Q: The target is FliS, a flagellar secretion chaperone from Bacillota: MAMLNPYQNQPYQQYQQQQIMTAPPDKLLLMLFDGALRFCRQAKNALEEARLEEAHHHIVRVQDIVMELESSLNMDYEISSSLWAIYDYLYRRLVEANIKKDAAILDEVSSFLTELREMWAEVALQVRKEKKMVAGGGDLER

The starting minibinder is: QSLLAILDILAEEYFKNPHGGPSDVMRAIVKLLKDIVRKAKSSDDDDDDDDDDDDDDDDDARAIVIALYHAMFLDDDDDQ

The two are predicted to dock like this:
């Protein structure tokens, strides 16, 4: 019998994609940072208990998130080269942390992710205020 | 514009050193980005309640914040 049923039997993937697709883009970005920070903490905990396979799993998840951040960049903007450099650095540090099983590198990566999350939250807030100001500046909209 | 040039110099410095001490360069890039975002916010309320917010003084910082937003949130322009 053909494999037609597996096409319809992916409900958990659909739920995850639906939740991501319905959230505002800035909230999705912050959720990615929060997930990466959580996986960094879990990887560090695993390293401290010498559970190296578990640490590897969590570090790879952070690597995947950073790669997603890189792939989401629109390189048409001059500022994107600076963002790319930051994400590329974090990816390389995560690879090194996984090779060396070095929790201090995970602390460094967590520090950068925290500061970047704060920056992105503020960027999103300012753009929302800018859009609100334009829309509410007495514009009747009709 | 000079802010973008400084960012470009720092990013180029990172790519010169694929290993070792690039942490200081990355810290500088992140701090400069956050300073730019704070400068664009300075028109917010209290500490700058004065004159220059809307007089183009911070237009470069605002332009960079808008560029940051569009660089990461491309889906806003998805013409699907």
């Amino acid at each position: 019998m053909a494999m037609l049923n597996p096409y319809q039997n992916q409900p958990y993937q659909q739920y995850q994609q639906q939740q991501i697709m319905t959230a505002p883009p800035d909230k999705l970005l912050l959720m990615l940072f929060d997930g990466a920070l959580r996986f960094c903490r879990q990887a560090k905990n695993a390293l401290e208990e010498a559970r190296l396979e578990e640490a590897h799993h969590h570090i790879v998840r952070v690597q995947d998130i950073v790669m997603e951040l890189e792939s989401s960049l629109n390189m048409d903007y001059e500022i994107s080269s600076s963002l790319w450099a930051i994400y590329d650095y974090l990816y390389r540090r995560l690879v090194e942390a996984n090779i060396k099983k070095d929790a201090a590198i995970l602390d460094e990566v967590s520090s950068f992710l925290t500061e970047l999350r704060e920056m992105w939250a503020e960027v999103a807030l300012q753009v929302r205020k800018e859009k609100k100001m334009v829309a509410g500046g007495g514009d009747l909209e009709r | 514009q000079s802010l973008l040039a400084i960012l470009d110099i720092l990013a180029e410095e990172y790519f010169k050193n694929p290993h070792g001490g690039p942490s200081d360069v990355m810290r500088a890039i992140v701090k400069l980005l956050k300073d730019i975002v704070r400068k664009a916010k300075s028109s917010d309320d209290d500490d700058d309640d004065d004159d220059d917010d809307d007089d183009d003084d911070d237009d470069d910082a605002r332009a960079i914040v808008i560029a940051l937003y569009h660089a990461m949130f491309l889906d806003d322009d998805d013409d699907q």

A: All structures and binding changes here are predicted, not measured.

Q: Is the D8Q variant predicted to bind worse than the starting design?

A: No, about the same, so the start remains the reference. Binder D8 sits near the like charge of target E78. Glutamine removes that pairing but only grazes target E78, S81 and S82.

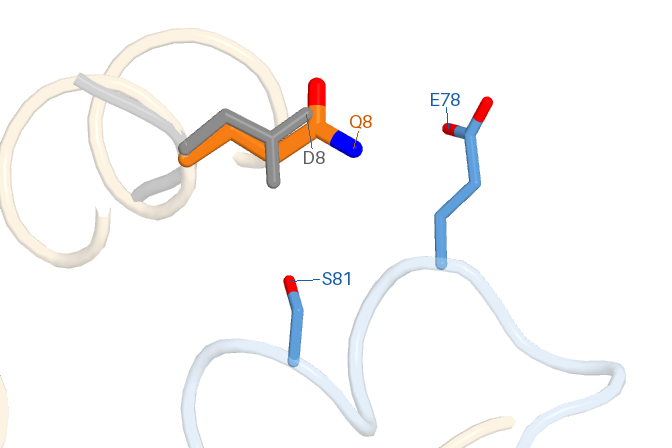
D8Q beside target E78 and S81, with the old side chain gray, the new one orange and target residues blue. Only one of the repeated predictions is pictured each time, with dashes for its possible hydrogen bonds; some don't hold up in repeat predictions, and the text doesn't count them.

Q: What would you anticipate from V65W with A71N?

A: A large predicted decline. V65 rests on target V123, whereas tryptophan meets target I79, L83, M119 and W120. N71 loses alanine's backbone hydrogen bond to target N74 and its contact with target Y77. Either replacement may disturb the seating of binder helix 3.

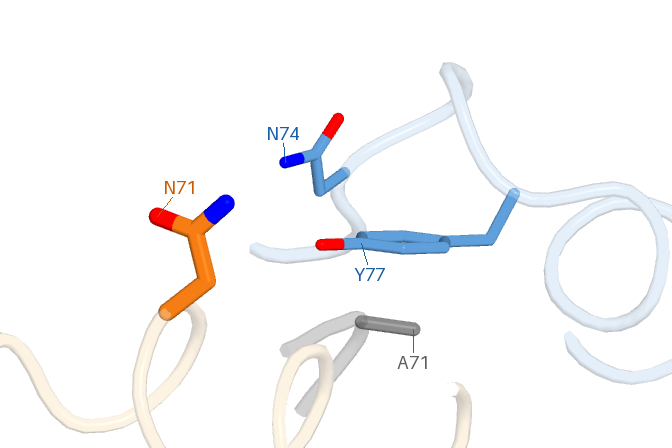
A71N near target N74 and Y77, with the old binder superimposed.

Q: Should S23E bind less or more avidly?

A: More avidly, by prediction, and it becomes the reference. This helix 2 serine hydrogen-bonds to target E108; glutamate lies against both E108 and target F112. Binder Y14 and P18 also engage target R92. The added contacts may outweigh repulsion from E108.

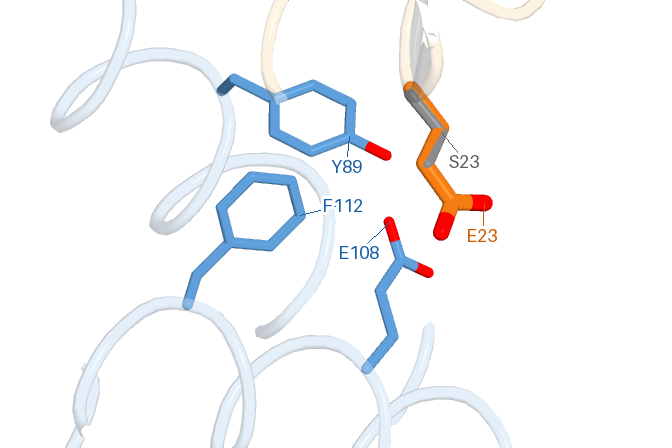
S23E with target Y89, E108 and F112.

Q: Would skipping the variant with F15M, R27Y, A71N and Q80K mean missing a better binder?

A: No, predicted binding declines. Position 15 loses target A85, and position 27 its hydrogen bond to target S111. N71 hydrogen-bonds to target N74 and S80 but leaves Y77. Binder position 80 makes no lasting contact either way. No single replacement can be blamed.

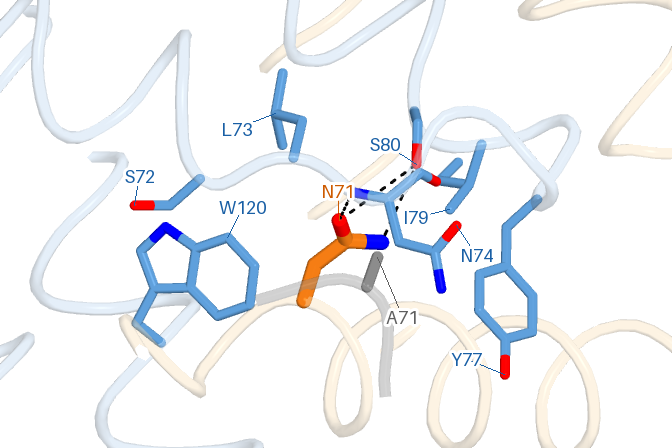
A71N among target L73, N74, Y77 and S80.

Q: Is D44E worse than the reference?

A: No, it is predicted to be equivalent, and is not kept. The helix 2 aspartate has no steady partner, and glutamate merely approaches the like charge of target E130.

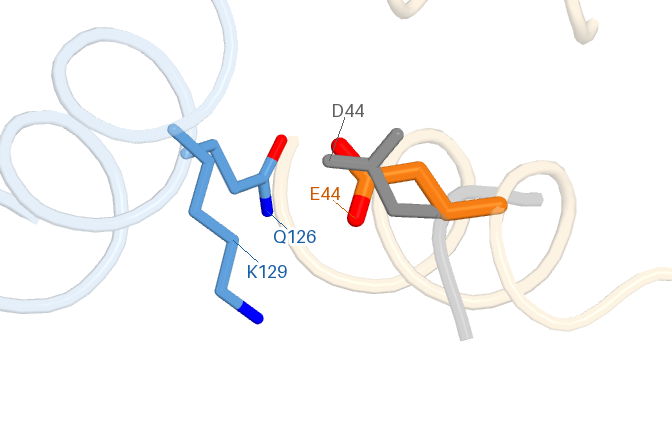
D44E with target Q126 and K129.

Q: What do you expect from L33K with K34E?

A: A large predicted decline. No reliable placement emerges, so only the old contacts offer clues. L33K puts charge where leucine meets the nonpolar target I79 and M119. K34E reverses a charge that forms salt bridges with target E115 and E118. Either could be costly.

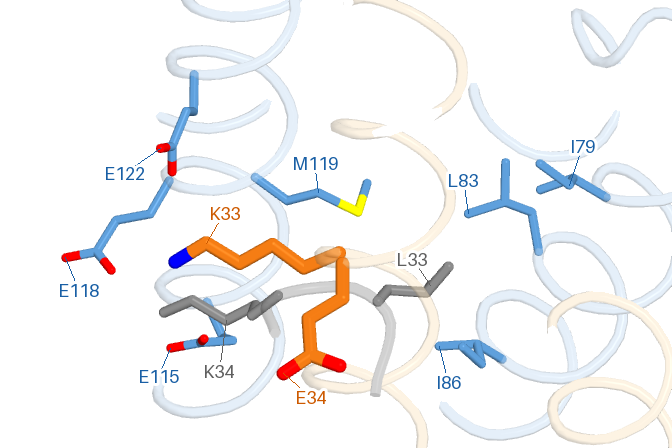
L33K and K34E with target I79, E115, E118 and M119.

Q: Do Y14M, K34N, V37H and M72V together weaken or strengthen binding?

A: They greatly weaken predicted binding, leaving the new contacts uncertain. At stake are Y14's hydrogen bonds to target D88, Y89 and R92, K34's salt bridges, V37's fit against target E122 and V123, and M72's reach to target Y87 and W120. Their contributions cannot be separated.

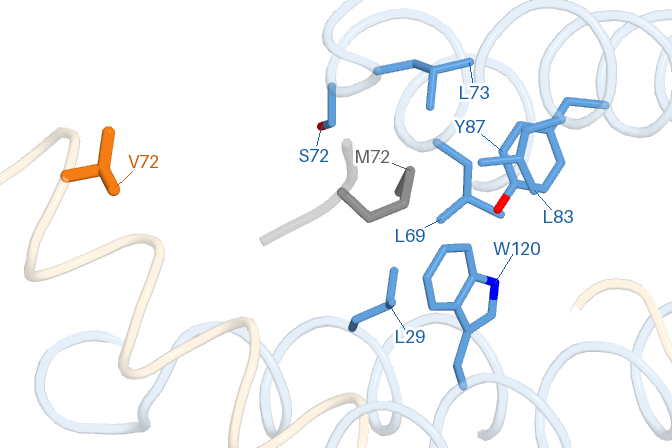
M72V overlaid on the reference complex, near target L29, Y87 and W120.

Q: Is Y69L worse at binding than the reference?

A: Yes, it is predicted to be worse. The helix 3 tyrosine covers target V123 and V127, while leucine keeps only V127. Binder L68 loses V123 too, suggesting that the broad ring supports packing across this nonpolar patch.

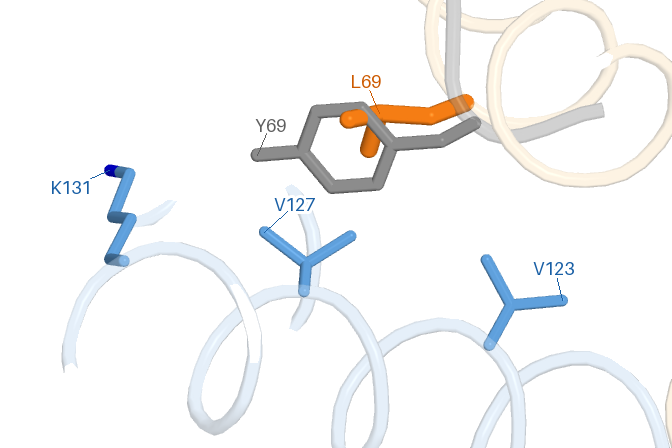
Y69L with target V123, V127 and K131.

Q: Would leaving out the combination of I29F, L33V, A40I and D75L forfeit an improvement?

A: No, computed binding falls steeply, with no dependable arrangement. In the reference, I29 meets target I86 and L33 meets target I79 and M119, while binder A40 and D75 make little contact. Resizing the two packed residues may spoil the fit, though neither is tested alone.

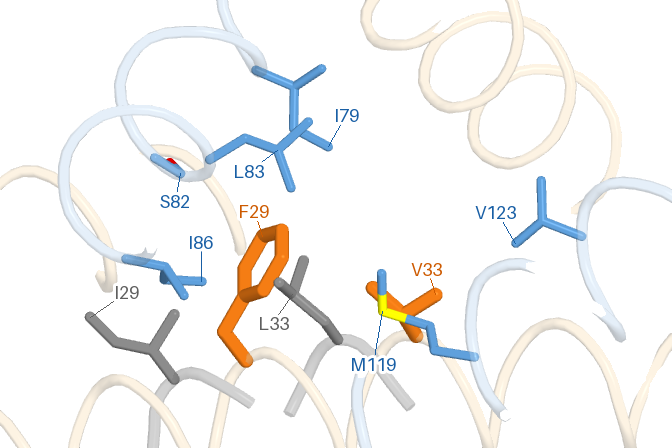
I29F and L33V with target I79, I86 and M119.

Q: What outcome would A40I with R62H bring?

A: A predicted decline. Isoleucine presses on target Q126, which alanine only brushes, but binder V37 loses its backbone hydrogen bond there. H62 trades arginine's salt bridge with target E130 for a hydrogen bond and packing. The gains apparently fall short of the losses.

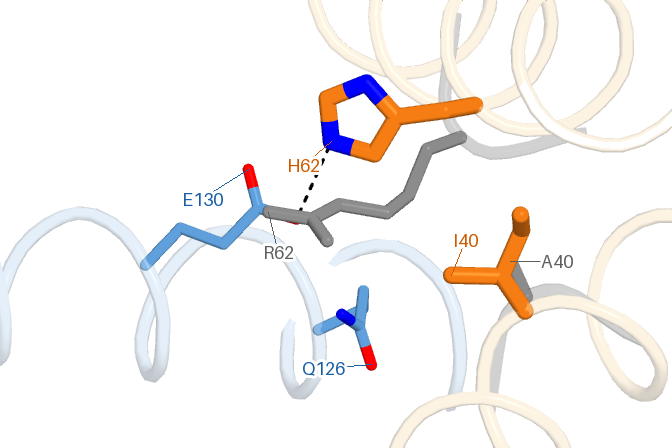
R62H and A40I with target Q126 and E130.

Q: Does V65A with D78S bind less or more avidly?

A: Less avidly, in the predictions. Alanine scarcely reaches target V123, against which valine sits. Binder loop position 78 has little contact before or after, so the shortened side chain at 65 is the likelier cause.

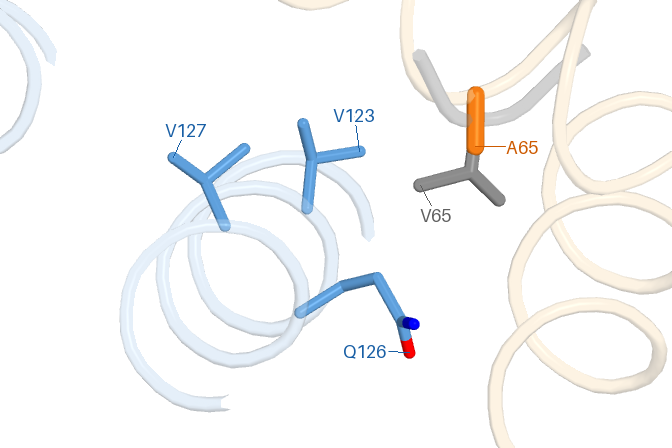
V65A with target V123, Q126 and V127.

Q: Would dropping V65D with A71V mean missing a better binder?

A: No, predicted binding is far worse, and its geometry is unresolved. Aspartate would bring charge against the nonpolar target V123, while branched valine might crowd the backbone hydrogen bond between binder position 71 and target N74.

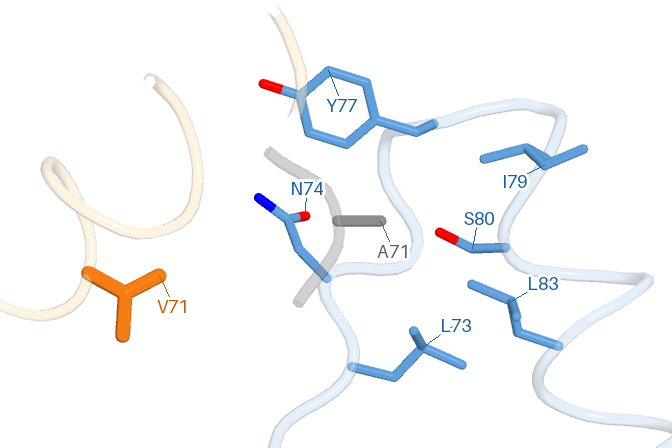
A71V overlaid on the reference complex, near target L73, N74 and Y77.

Q: Is M26I with M72Q worse than the reference?

A: No, it is predicted to be better, and both replacements carry forward. I26 keeps methionine's contacts with target A85, I86, Y89 and F112. Q72 still nestles against target L29, Y87 and W120, adding hydrogen bonds to target S72, Y87 and the L69 backbone. Satisfying those polar groups plausibly helps, though I26 may contribute.

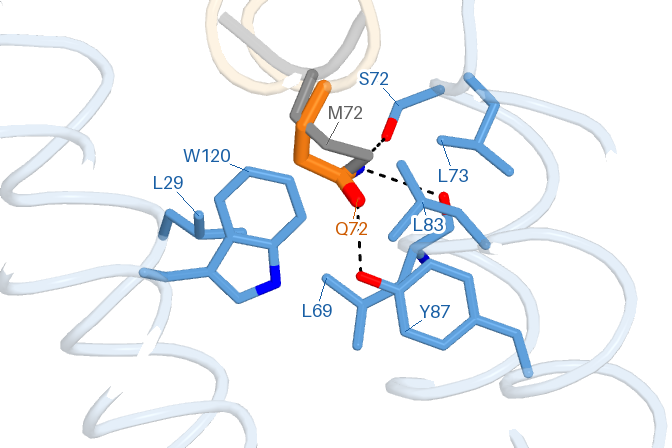
M72Q among target L29, L69, S72, Y87 and W120.

Q: What would you anticipate from I26F with A40S?

A: A large predicted decline, although serine turns a faint contact with target Q126 into a hydrogen bond. F26 has isoleucine's partners, but binder Y14 loses target Y89 and binder F15 loses target A85. The bulkier ring may displace helix 1.

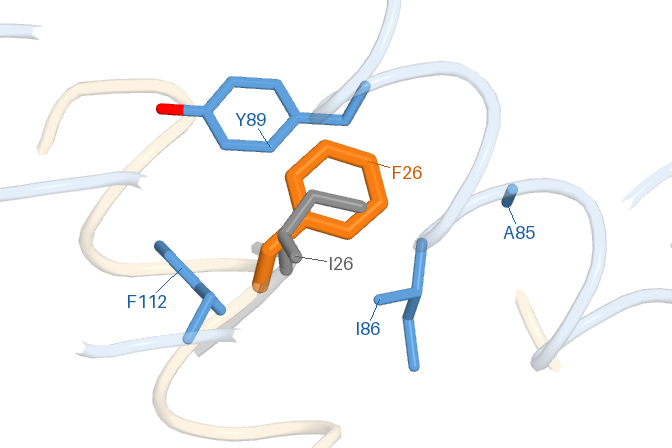
I26F with target A85, I86, Y89 and F112.

Q: Is binding looser or tighter with Y14H, E23T, V30R and K41Q?

A: Much looser, as modelled, with no trustworthy placement. V30R introduces charge where valine meets the nonpolar target I86 and F112. The others endanger Y14's hydrogen bonds, E23's contact with target F112 and K41's salt bridge to target E122. Any could matter.

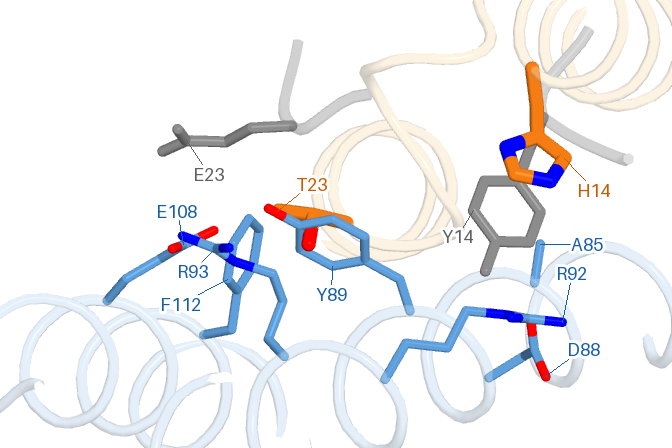
Y14H and E23T overlaid on the reference complex, near target D88, Y89, E108 and F112.

Q: Would omitting the variant with K16T, H19G, E23R and F73G mean missing a better binder?

A: Yes, predicted binding improves, making it the reference. R23 ends the like-charge pairing with target E108 and lies against target Y89, E108 and F112. G73 gives up phenylalanine's packing against target P25, D26 and L29, while binder L74 gains P25. Positions 16 and 19 have no steady partners. Arginine is a plausible contributor, but is not isolated.

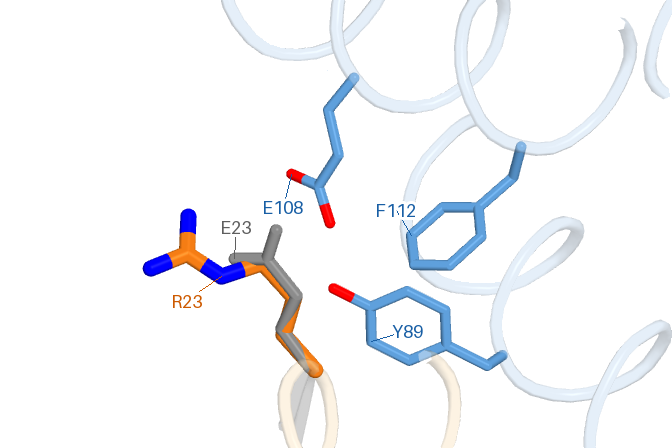
E23R with target Y89, E108 and F112.

Q: Is the variant with F15N, V37A, D45F and L74V worse than the reference?

A: Yes, it is predicted to be worse. N15 largely loses target W84 and A85, and A37 only skims target E122 and V123. F45 forfeits a salt bridge to target K129, and V74 loses target D26 and W120. These losses may add up.

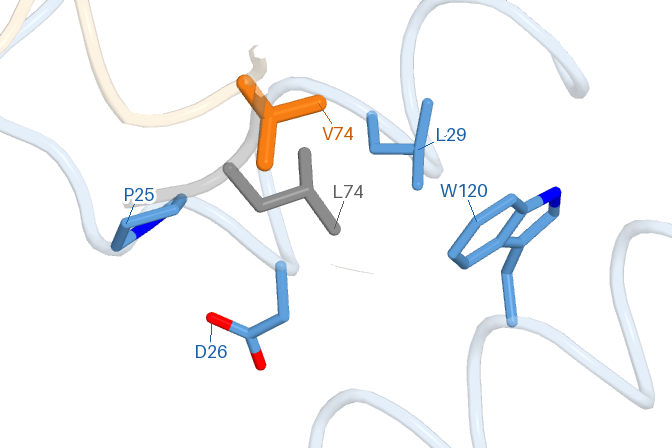
L74V with target P25, D26, L29 and W120.

Q: Which design is best overall?

A: The one carrying K16T, H19G, S23R, M26I, M72Q and F73G, predicted to bind far better than the start: QSLLAILDILAEEYFTNPGGGPRDVIRAIVKLLKDIVRKAKSSDDDDDDDDDDDDDDDDDARAIVIALYHAQGLDDDDDQ

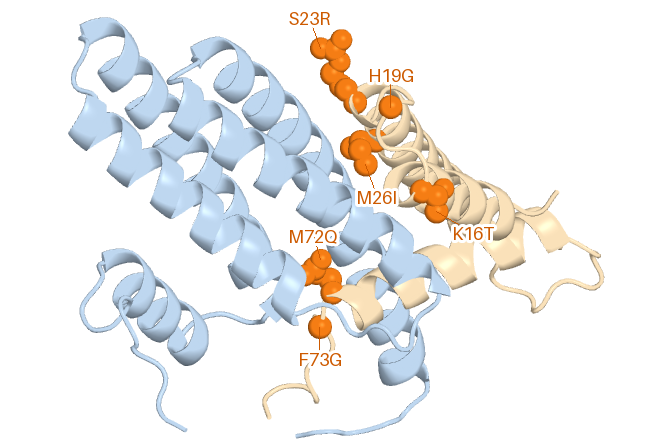
The final complex, with the target pale blue, the binder pale orange and side chains differing from the start as orange spheres.

Q: What does this target want from a binder?

A: The predictions favor a closely fitted nonpolar face: binder I26, I29, V30 and L33 against target I79, I86, F112 and M119, with binder V37, V65 and aromatic Y69 around target V123. Binder Y14 and F15 supply rings along target W84 to Y89, and small A71 sits beside target N74.

They also favor matched polar groups: glutamine at 72 bonding to target Y87, a long side chain at 23 reaching target F112, and positive K34, K41 and R62 facing target glutamates.

They disfavor charge at binder positions 30, 33 or 65, extra bulk at 26, 29 or 71, resizing V65, and trading Y69's ring for leucine. Apart from Y69L, these warnings come from combined replacements, so each remains an inference.